Engineer: The target is the head completion nuclease from Vellamovirus: MYFCDMNTSIVEWGSEEVIIPYRCPTDGRVHRYYPDFYIKVVSKSGMVSKYLIEVKPKKQTQAPNEKPKRKTASWRREVLTYAKNRAKWSAAEDFCEDRQMKFLILTEEHLGV
The starting antibody Fv, with H: and L: marking its heavy and light chain residues, numbered sequentially along each chain, is: VH: EVQLVESGGGLVKPGGSLKLSCAASGFTFDKKDMSWVRQTPEKRLEWVAMIFQDGLFKYYPDSVKGRFTISRDNAKNTLYLQMSSLRSEDTAMYYCARLSRSPFLRYWGQGTLVTVSA VL: DIQMTQSPASQSASLGESVTITCLASQTVDKNLAWYQQKPGKSPQLLIYAASNLRDGVPSRFSGSGSGTKFSFKISSLQAEDFVSYYCQQGLRAPETFGGGTKLEIK

Predicted starting complex, target first:
């Protein structure tokens, strides 16, 4: 919970409490996605902001090489993982748009600990 | 406003081929999964194909697998259905449809008619 | 493939009455079930998603219920514009099969 420091006035937060259905590209079935966190913050001016947060390694946020020298098993796993993550993240963005929230993907670089 | 406009339907003989197009506007096309659904003369609705937003993953029912190919051109906001080895039972109104926030068909085009007749 | 059995195939009713349409899935689809309305000469339009959620703008006289294998769609206080066709669809997995449809006719 390193991101929950005192840089803002956090008034509400939860871990894995939001459930978002998405269609998984690798099997064509609807699965459940549980984003890591949601937070509700209030600025000093009284502005309310709501965030839905996913924590992922930076590598998993980047598209795999489209033209690898060899199509290894490792490369194929990267393609499948990225496709699943894009489907989850697209569903989460749609969820947030309906609720005046923002969906954020935080990597090790963003967390800086 | 979301718009889906199908074209390319017509009369074709059994064993023939057609390519359907669906022009999309009013939304970010490359972030949405798309489907083709057909309605037979008996008014049955049949899902025909699905393609995910990146164009890499595609799904078909057994009735058309190997004969139909769904594809997309995200630069042109266009969905395609290449149909080959057409049979009389493929006669239907073909609809382009967009999956939305739930995996259901929230937006439909007006359809393009395909008639397969000797 | 998941088979969807929709009944009845046709139903007669009078203005102001209520009707119920049923869909049975051959295996569980949890709550992944949609209901569509189709007016003559038009494409189908989504009314209800996830078994029971009304799409924005759909009148409250429409409702859906159920989970697993048995689902119901109800129209309370029938209006003249409601005498059209209705379809269910499972959305759990490809192929997302449809029910056979129900044509609702005015007595």
């Amino acid at each position: 919970m390193y991101f929950c420091d005192m840089n803002t006035s956090i008034v509400e937060w939860g871990s894995e409490e939001v459930i978002i259905p998405y269609r998984c590209p690798t099997d064509g079935r609807v699965h459940r996605y549980y984003p890591d966190f949601y937070i509700k913050v209030v600025s000093k001016s009284g502005m309310v902001s709501k965030y839905l947060i996913e924590v992922k390694p930076k590598k998993q946020t980047q598209a795999p090489n489209e033209k690898p020298k060899r199509k290894t098993a490792s490369w194929r796993r990267e393609v499948l993982t990225y496709a699943k993550n894009r489907a989850k993240w697209s569903a989460a963005e749609d969820f947030c748009e309906d609720r005046q929230m923002k969906f954020l993907i935080l990597t090790e670089e963003h967390l800086g600990v | 406003e979301v718009q889906l406009v199908e074209s390319g339907g017509g009369l074709v003989k059994p064993g023939g081929s057609l390519k359907l197009s669906c022009a999309a506007s009013g939304f970010t096309f490359d972030k949405k999964d798309m489907s083709w659904v057909r309605q037979t003369p008996e008014k049955r609705l049949e899902w025909v194909a699905m393609i995910f937003q990146d164009g890499l993953f595609k799904y078909y029912p057994d009735s058309v697998k190997g004969r139909f190919t769904i594809s997309r051109d995200n630069a042109k906001n266009t969905l395609y259905l290449q149909m080959s080895s057409l049979r009389s039972e493929d006669t239907a109104m073909y609809y382009c449809a967009r999956l939305s926030r739930s995996p259901f068909l929230r937006y439909w085009g007006q359809g393009t008619l395909v008639t397969v007749s000797a | 493939d998941i088979q969807m059995t929709q009944s009845p195939a046709s139903q007669s009713a009078s203005l102001g009455e209520s009707v119920t349409i049923t869909c049975l899935a051959s295996q569980t689809v949890d709550k992944n079930l949609a209901w569509y309305q189709q007016k003559p000469g038009k494409s189908p339009q989504l009314l209800i998603y996830a078994a029971s959620n009304l799409r924005d703008g759909v009148p409250s006289r429409f409702s859906g219920s159920g989970s697993g294998t048995k689902f119901s769609f109800k129209i309370s206080s029938l209006q003249a514009e409601d005498f059209v066709s209705y379809y269910c669809q499972q959305g759990l997995r490809a192929p997302e099969t449809f029910g056979g449809g129900t044509k609702l006719e005015i007595k």

Analyst: All structures and binding changes here are computed predictions, not laboratory measurements.

Engineer: The first variant pairs H:Leu56Ile with L:Gly91Thr. H:Leu56 has no steady target contact, while the L:Gly91 backbone hydrogen-bonds to the target's Arg23. Does it bind more tightly or more loosely than the start?

Analyst: More loosely, by prediction, so the start remains the working design. No reliable pose emerges. Threonine may crowd a spot that suits glycine, but the mutations aren't separated.

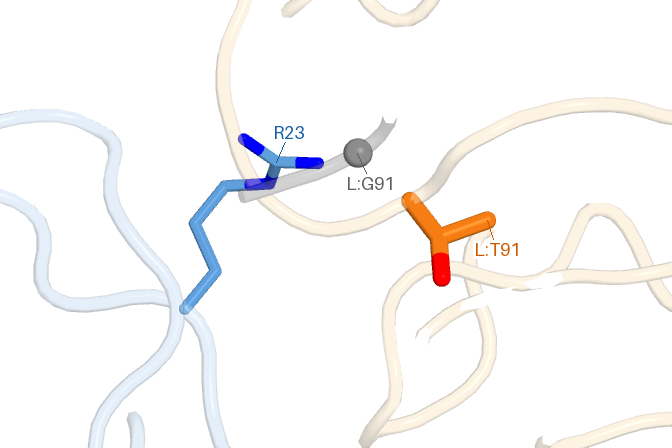
L:Gly91Thr beside Arg23, with the old side chain gray, the new one orange and target residues blue. The close-ups each come from a single predicted structure, whose polar contacts are dashed; the text follows the consensus of the predictions, so the two can differ.

Engineer: Take H:Phe52Asn, H:Phe57Val and H:Pro103Leu. H:Phe52 rests on target residues Arg23, Cys24 and Pro25; H:Phe57 on Pro25, Thr26, Leu80 and Ala83. H:Pro103 touches Val30 and Arg23, hydrogen-bonding the latter through its backbone. Tighter or looser?

Analyst: Predicted to be far looser, with no dependable pose. Losing both aromatic rings probably strips away nonpolar cover around Pro25, and replacing proline may relax CDR-H3.

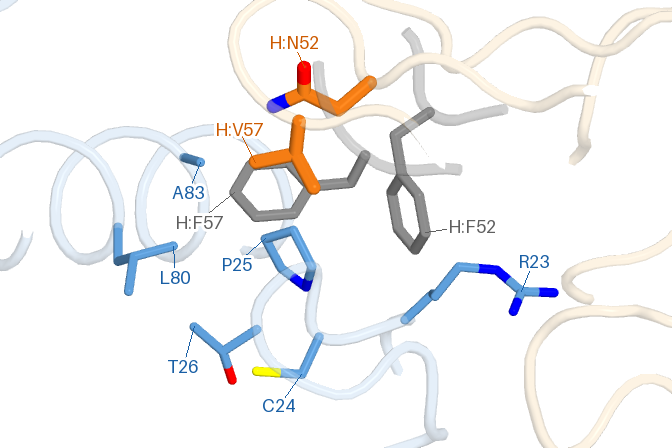
H:Phe52Asn and H:Phe57Val around Arg23, Pro25, Leu80 and Ala83.

Engineer: What is your verdict on H:Arg101Leu with L:Asn32Ala? The arginine lies against Asp94 and forms a salt bridge with Asp98; the asparagine grazes Val30.

Analyst: A predicted hindrance. The binding mode becomes uncertain, so I can't tell whether the lost charge or the trimmed asparagine is responsible.

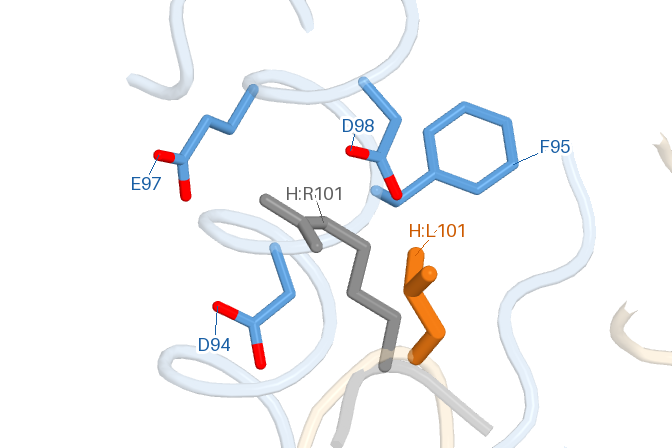
H:Arg101Leu near Asp94 and Asp98.

Engineer: And H:Phe52His with L:Ala94Ser? H:Phe52 covers Arg23 through Pro25, and L:Ala94 hydrogen-bonds to Gly28, backbone to backbone.

Analyst: Much weaker predicted binding, without a trustworthy pose. Histidine is smaller and more polar than phenylalanine, which may suit this patch poorly, though serine could contribute.

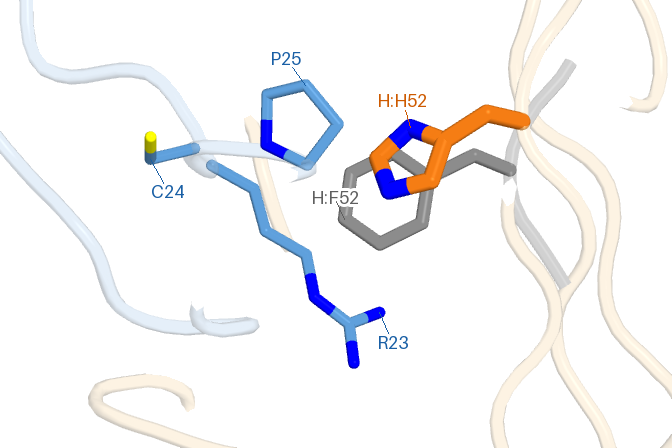
H:Phe52His beside Arg23, Cys24 and Pro25.

Engineer: Consider H:Phe52Tyr, L:Leu92Arg and L:Arg93Tyr. Besides that same phenylalanine, this changes L:Leu92, whose backbone pairs with Val30, and L:Arg93, which lies against the like-charged Arg29. Tighter or looser?

Analyst: Far looser in the prediction, and the complex is too uncertain to read. The added hydroxyl at H:52 may not fit, and arginine at L:92 keeps a positive charge near Arg29.

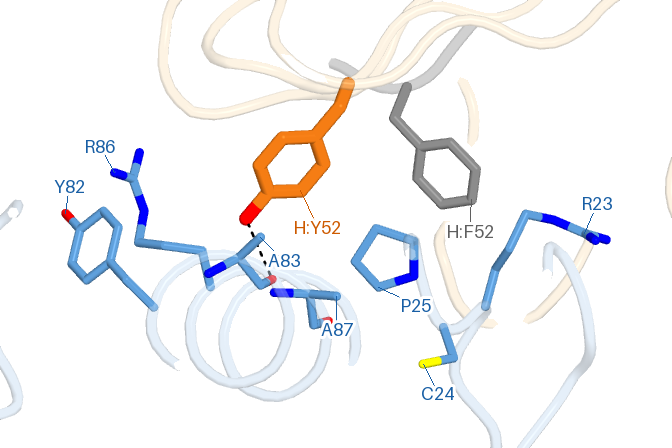
H:Phe52Tyr among Arg23, Pro25, Ala83 and Arg86.

Engineer: Do H:Lys31Tyr and H:Phe57Ser help or hinder? The lysine forms a salt bridge with Glu93, and the phenylalanine spans Pro25, Thr26, Leu80 and Ala83.

Analyst: They are predicted to hinder greatly, leaving no clear placement. Serine can neither reach across that largely nonpolar surface nor match its chemistry, and the lysine's charge goes too.

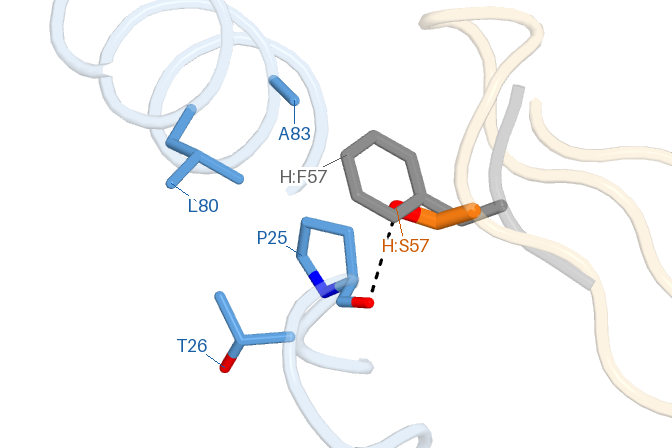
H:Phe57Ser near Pro25, Thr26, Leu80 and Ala83.

Engineer: How about H:Phe52Tyr with H:Leu99Met? The ring sits on Arg23 through Pro25, while the leucine only brushes Arg23.

Analyst: Binding is modelled as much looser, with the pose unresolved. Every H:Phe52 replacement has fared badly, suggesting a snug site for a plain aromatic ring, although each came with other mutations.

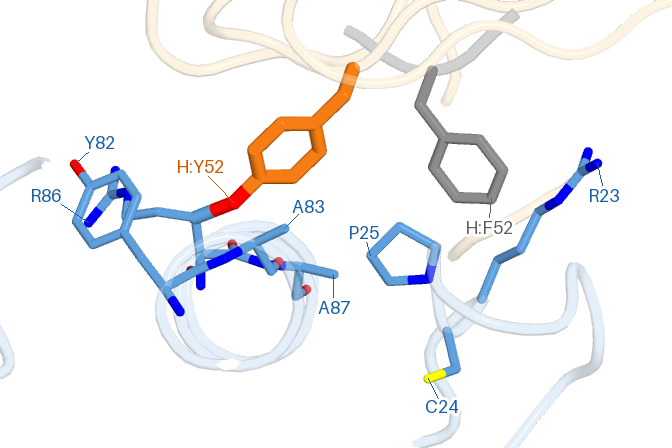
H:Phe52Tyr beside Arg23, Cys24, Pro25 and Ala87.

Engineer: Is H:Leu99Val with L:Leu92Phe a tighter or a looser binder? The old residues offer a glancing touch on Arg23 and a backbone hydrogen bond to Val30, respectively.

Analyst: A far looser one, as predicted, with no convincing pose. Those contacts don't explain so large a loss; the leucines might support their loops' shapes.

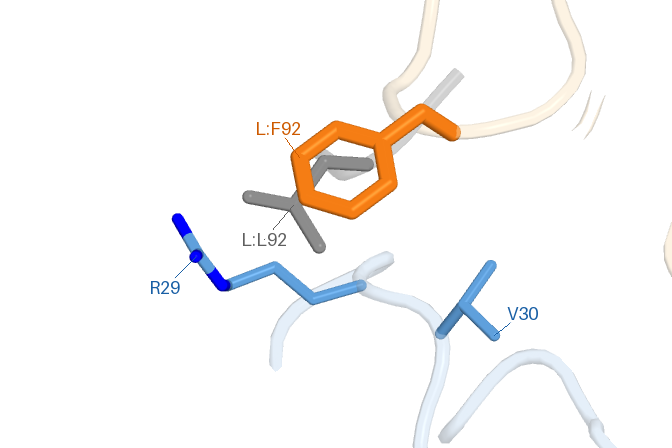
L:Leu92Phe beside Arg29 and Val30.

Engineer: Your verdict on H:Asp30Ser with L:Arg93Gln? The aspartate skims Arg86, and the arginine presses against the target's Arg29.

Analyst: A predicted help, and this becomes the working design. H:Ser30 makes no steady contact, while L:Gln93 still lies on Arg29 and now hydrogen-bonds to it. Trading repulsion for a hydrogen bond is a plausible reason, though not isolated.

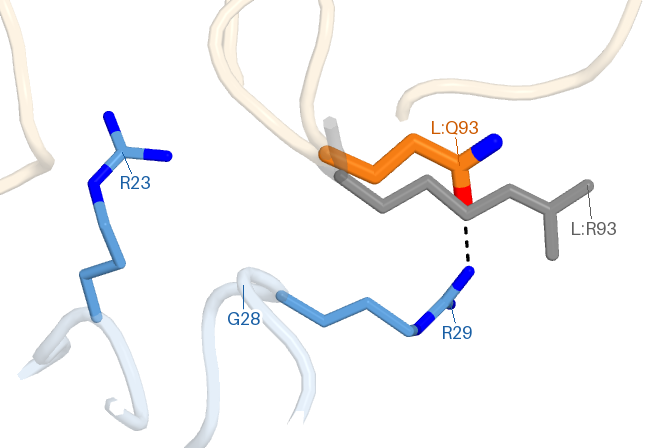
L:Arg93Gln near Arg23, Gly28 and Arg29.

Engineer: From there, take H:Asp54Val with H:Arg101Leu. H:Asp54 hardly reaches Ala83. H:Arg101 now touches Phe95 and bridges to Asp98, but sits near the positive Arg99. More tightly or more loosely?

Analyst: More tightly, by prediction, so both carry forward. H:Val54 settles on Tyr82 and Ala83, and H:Phe57 gains Val79. H:Leu101 lies along Asp94 and Asp98, its backbone hydrogen-bonding to Asp94. Valine probably suits that nonpolar helix face better than a charge does. H:Arg101Leu also appeared in an earlier losing variant, so its companions or background evidently matter.

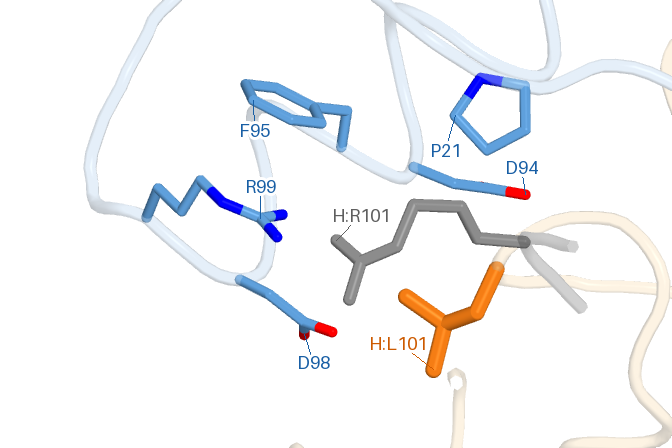
H:Arg101Leu among Asp94, Phe95, Asp98 and Arg99.

Engineer: Now H:Val54Phe with H:Leu101Ala, changing the valine on Tyr82 and Ala83 and the leucine on Asp94 and Asp98. Tighter or looser?

Analyst: Looser, in the model. H:Phe54 additionally reaches Pro64, Glu66 and Val79, while H:Ala101 keeps Asp94 but loses Asp98. Wider contact doesn't guarantee improvement: the ring may be too bulky, or alanine too short.

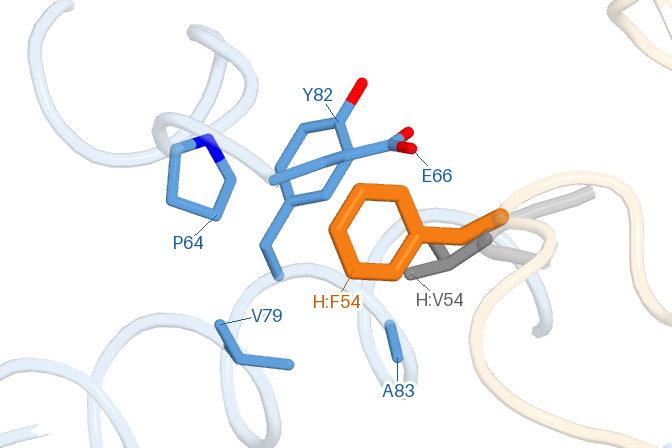
H:Val54Phe among Pro64, Glu66, Val79, Tyr82 and Ala83.

Engineer: What about H:Phe57Asp, L:Asn53Ser and L:Leu92Phe? H:Phe57 covers Pro25, Val79, Leu80 and Ala83, L:Asn53 grazes Arg99, and L:Leu92 pairs with the Val30 backbone.

Analyst: A large predicted hindrance. Both light chain positions keep their contacts, but H:Asp57 merely brushes Pro25 and Thr26, and H:Gln53 loses its hydrogen bond to Ser90. Putting a short, charged side chain at that hydrophobic patch is the likeliest cause.

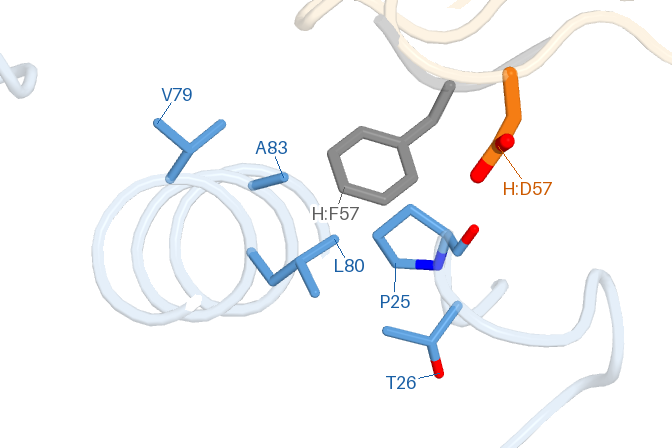
H:Phe57Asp near Pro25, Thr26, Val79, Leu80 and Ala83.

Engineer: Does H:Phe57Trp with L:Ala94Ser bind more tightly or more loosely? These replace the ring on that same patch and the alanine bonded to the Gly28 backbone.

Analyst: More loosely, the prediction says. H:Trp57 keeps the patch, adds Thr26 and hydrogen-bonds to the Pro25 backbone, while L:Ser94 retains the Gly28 bond. The contacts don't account for the decline.

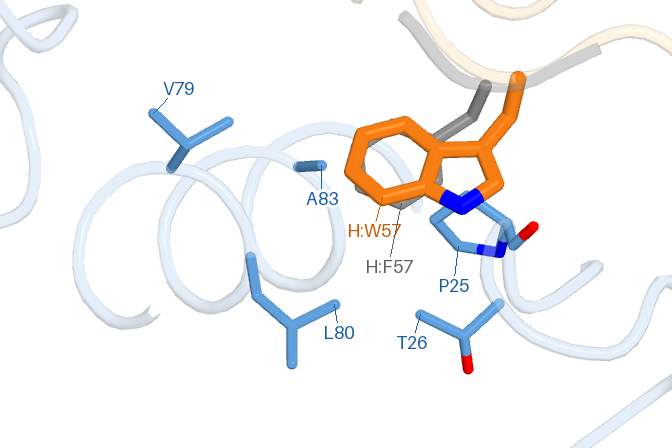
H:Phe57Trp against Pro25, Thr26, Val79, Leu80 and Ala83.

Engineer: Next come H:Leu101Lys and L:Tyr49Asn. The leucine lies on Asp94 and Asp98, and the framework tyrosine hydrogen-bonds to Asp98. Tighter or looser?

Analyst: Neither; predicted affinity roughly matches the working design, which stays. H:Lys101 forms a salt bridge with Asp98 but lets go of Asp94, and L:Asn49 loses steady contact. Contacts around Arg23 also shift. Gains and losses may cancel.

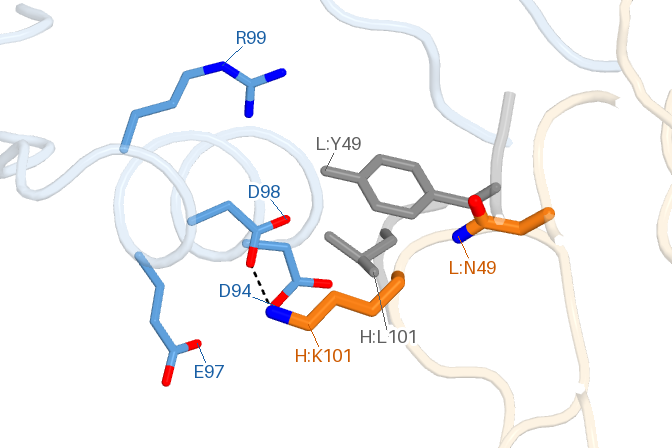
H:Leu101Lys and L:Tyr49Asn near Asp94, Asp98 and Arg99.

Engineer: Your verdict on H:Arg98Tyr with L:Gln93Arg? The arginine scarcely touches Asp94, and the glutamine hydrogen-bonds to Arg29.

Analyst: No real predicted change, so neither is kept. H:Tyr98 has no steady contact, and L:Arg93 again puts like charge beside Arg29. H:Lys31 gains a salt bridge with Glu93, which may compensate, or the repulsion may simply be modest.

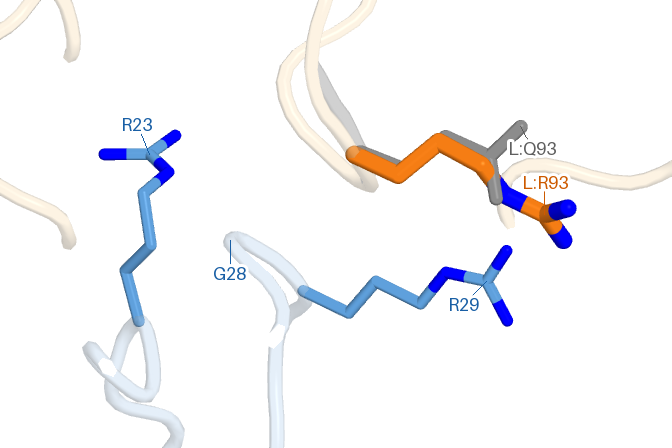
L:Gln93Arg near Arg23, Gly28 and Arg29.

Engineer: Consider H:Leu101His, L:Ala94Leu and L:Glu96Asp. The leucine contacts Asp94 and Asp98, the alanine bonds to the Gly28 backbone, and the glutamate lies against Arg23 in a salt bridge. More tightly or more loosely?

Analyst: More tightly, as modelled, and all three join the working design. H:His101 keeps the backbone bond to Asp94 and adds a hydrogen bond to Asp98. L:Leu94 rests on Arg23 and Gly28, L:Asp96 preserves the salt bridge, and H:Ser102 picks up Tyr22. Both L:94 and H:Tyr59 give up hydrogen bonds to Gly28. A donor facing the acid and fuller packing around Arg23 may outweigh that, but the credit can't be divided.

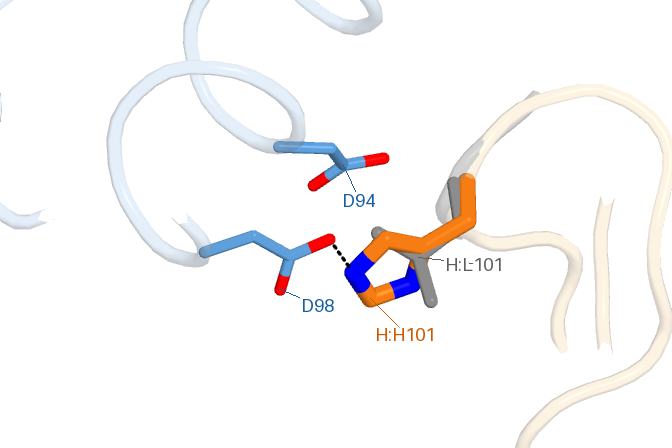
H:Leu101His beside Asp94 and Asp98.

Engineer: Is H:Gln53Tyr with L:Gln93Asp tighter or looser? H:Gln53 hydrogen-bonds to Ser90 and to the side chain and backbone of Arg86; L:Gln93 hydrogen-bonds to Arg29.

Analyst: Predicted looser. L:Asp93 forms a salt bridge with Arg29, but H:Tyr53, while still bonded to Arg86, loses its backbone and Ser90. L:Asn32 also slips off Val30. Glutamine's flexible amide, both donor and acceptor, probably serves this helix better than a rigid ring.

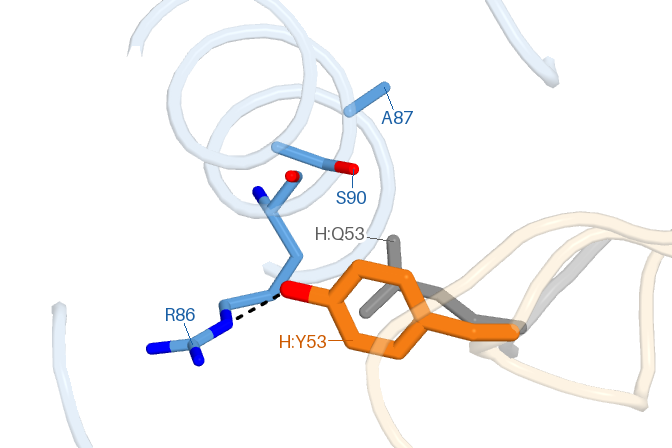
H:Gln53Tyr beside Arg86, Ala87 and Ser90.

Engineer: Do H:Lys32Asn and L:Leu92Ile help or hinder? The lysine has a salt bridge with Asp94, and the leucine pairs with the Val30 backbone.

Analyst: Neither, in the prediction, so the working design stands. H:Asn32 loses steady contact, and L:Ile92 keeps the backbone bond. The salt bridge seems dispensable, perhaps because CDR-H3 also engages Asp94.

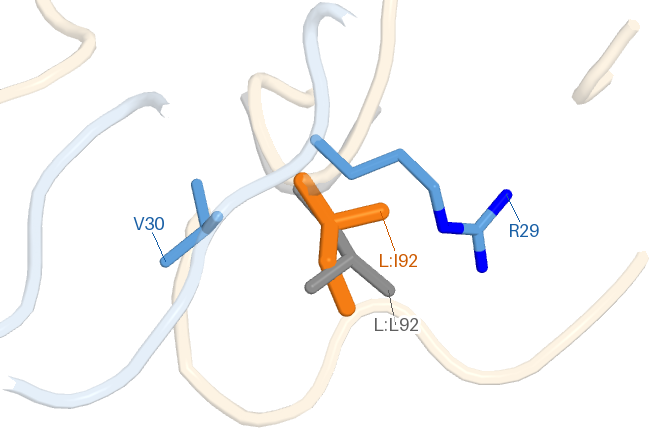
L:Leu92Ile beside Arg29 and Val30.

Engineer: Which design comes out best overall?

Analyst: The one carrying H:Asp30Ser, H:Asp54Val, H:Arg101His, L:Arg93Gln, L:Ala94Leu and L:Glu96Asp. It is predicted to bind far better than the start, with a confidently modelled interface: VH: EVQLVESGGGLVKPGGSLKLSCAASGFTFSKKDMSWVRQTPEKRLEWVAMIFQVGLFKYYPDSVKGRFTISRDNAKNTLYLQMSSLRSEDTAMYYCARLSHSPFLRYWGQGTLVTVSA VL: DIQMTQSPASQSASLGESVTITCLASQTVDKNLAWYQQKPGKSPQLLIYAASNLRDGVPSRFSGSGSGTKFSFKISSLQAEDFVSYYCQQGLQLPDTFGGGTKLEIK

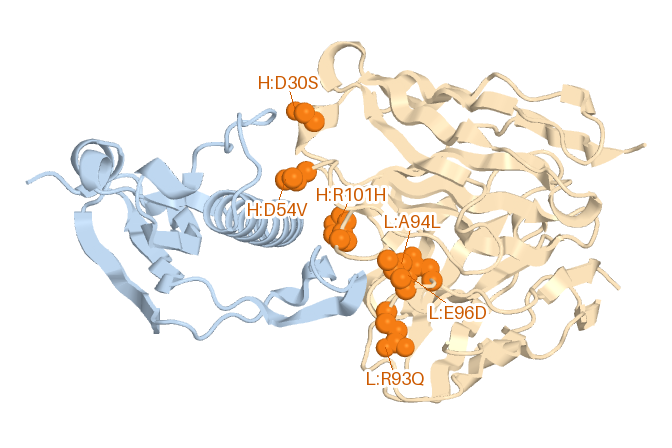
The final complex, with the target pale blue, the binder pale orange and side chains differing from the start as orange spheres.

Engineer: What does this target want from a binder?

Analyst: The predictions favor nonpolar cover around the target's Pro25 and the neighboring helix: phenylalanine at H:52 and H:57, a compact valine at H:54, and H:Tyr59 bonding to the loop backbone. They favor surrounding Arg23 with an acid at L:96, packing from H:Met50, H:Pro103 and L:Leu94, and the backbone of L:Gly91. Polar sites suit hydrogen-bonding partners: glutamine at H:53 for Arg86 and Ser90, glutamine at L:93 for Arg29, and histidine at H:101 for Asp94 and Asp98.

They argue against replacing either phenylalanine, especially with small or polar residues, and against assuming that a bigger ring or another salt bridge will help. Since every variant combines mutations, each single-position preference remains an inference.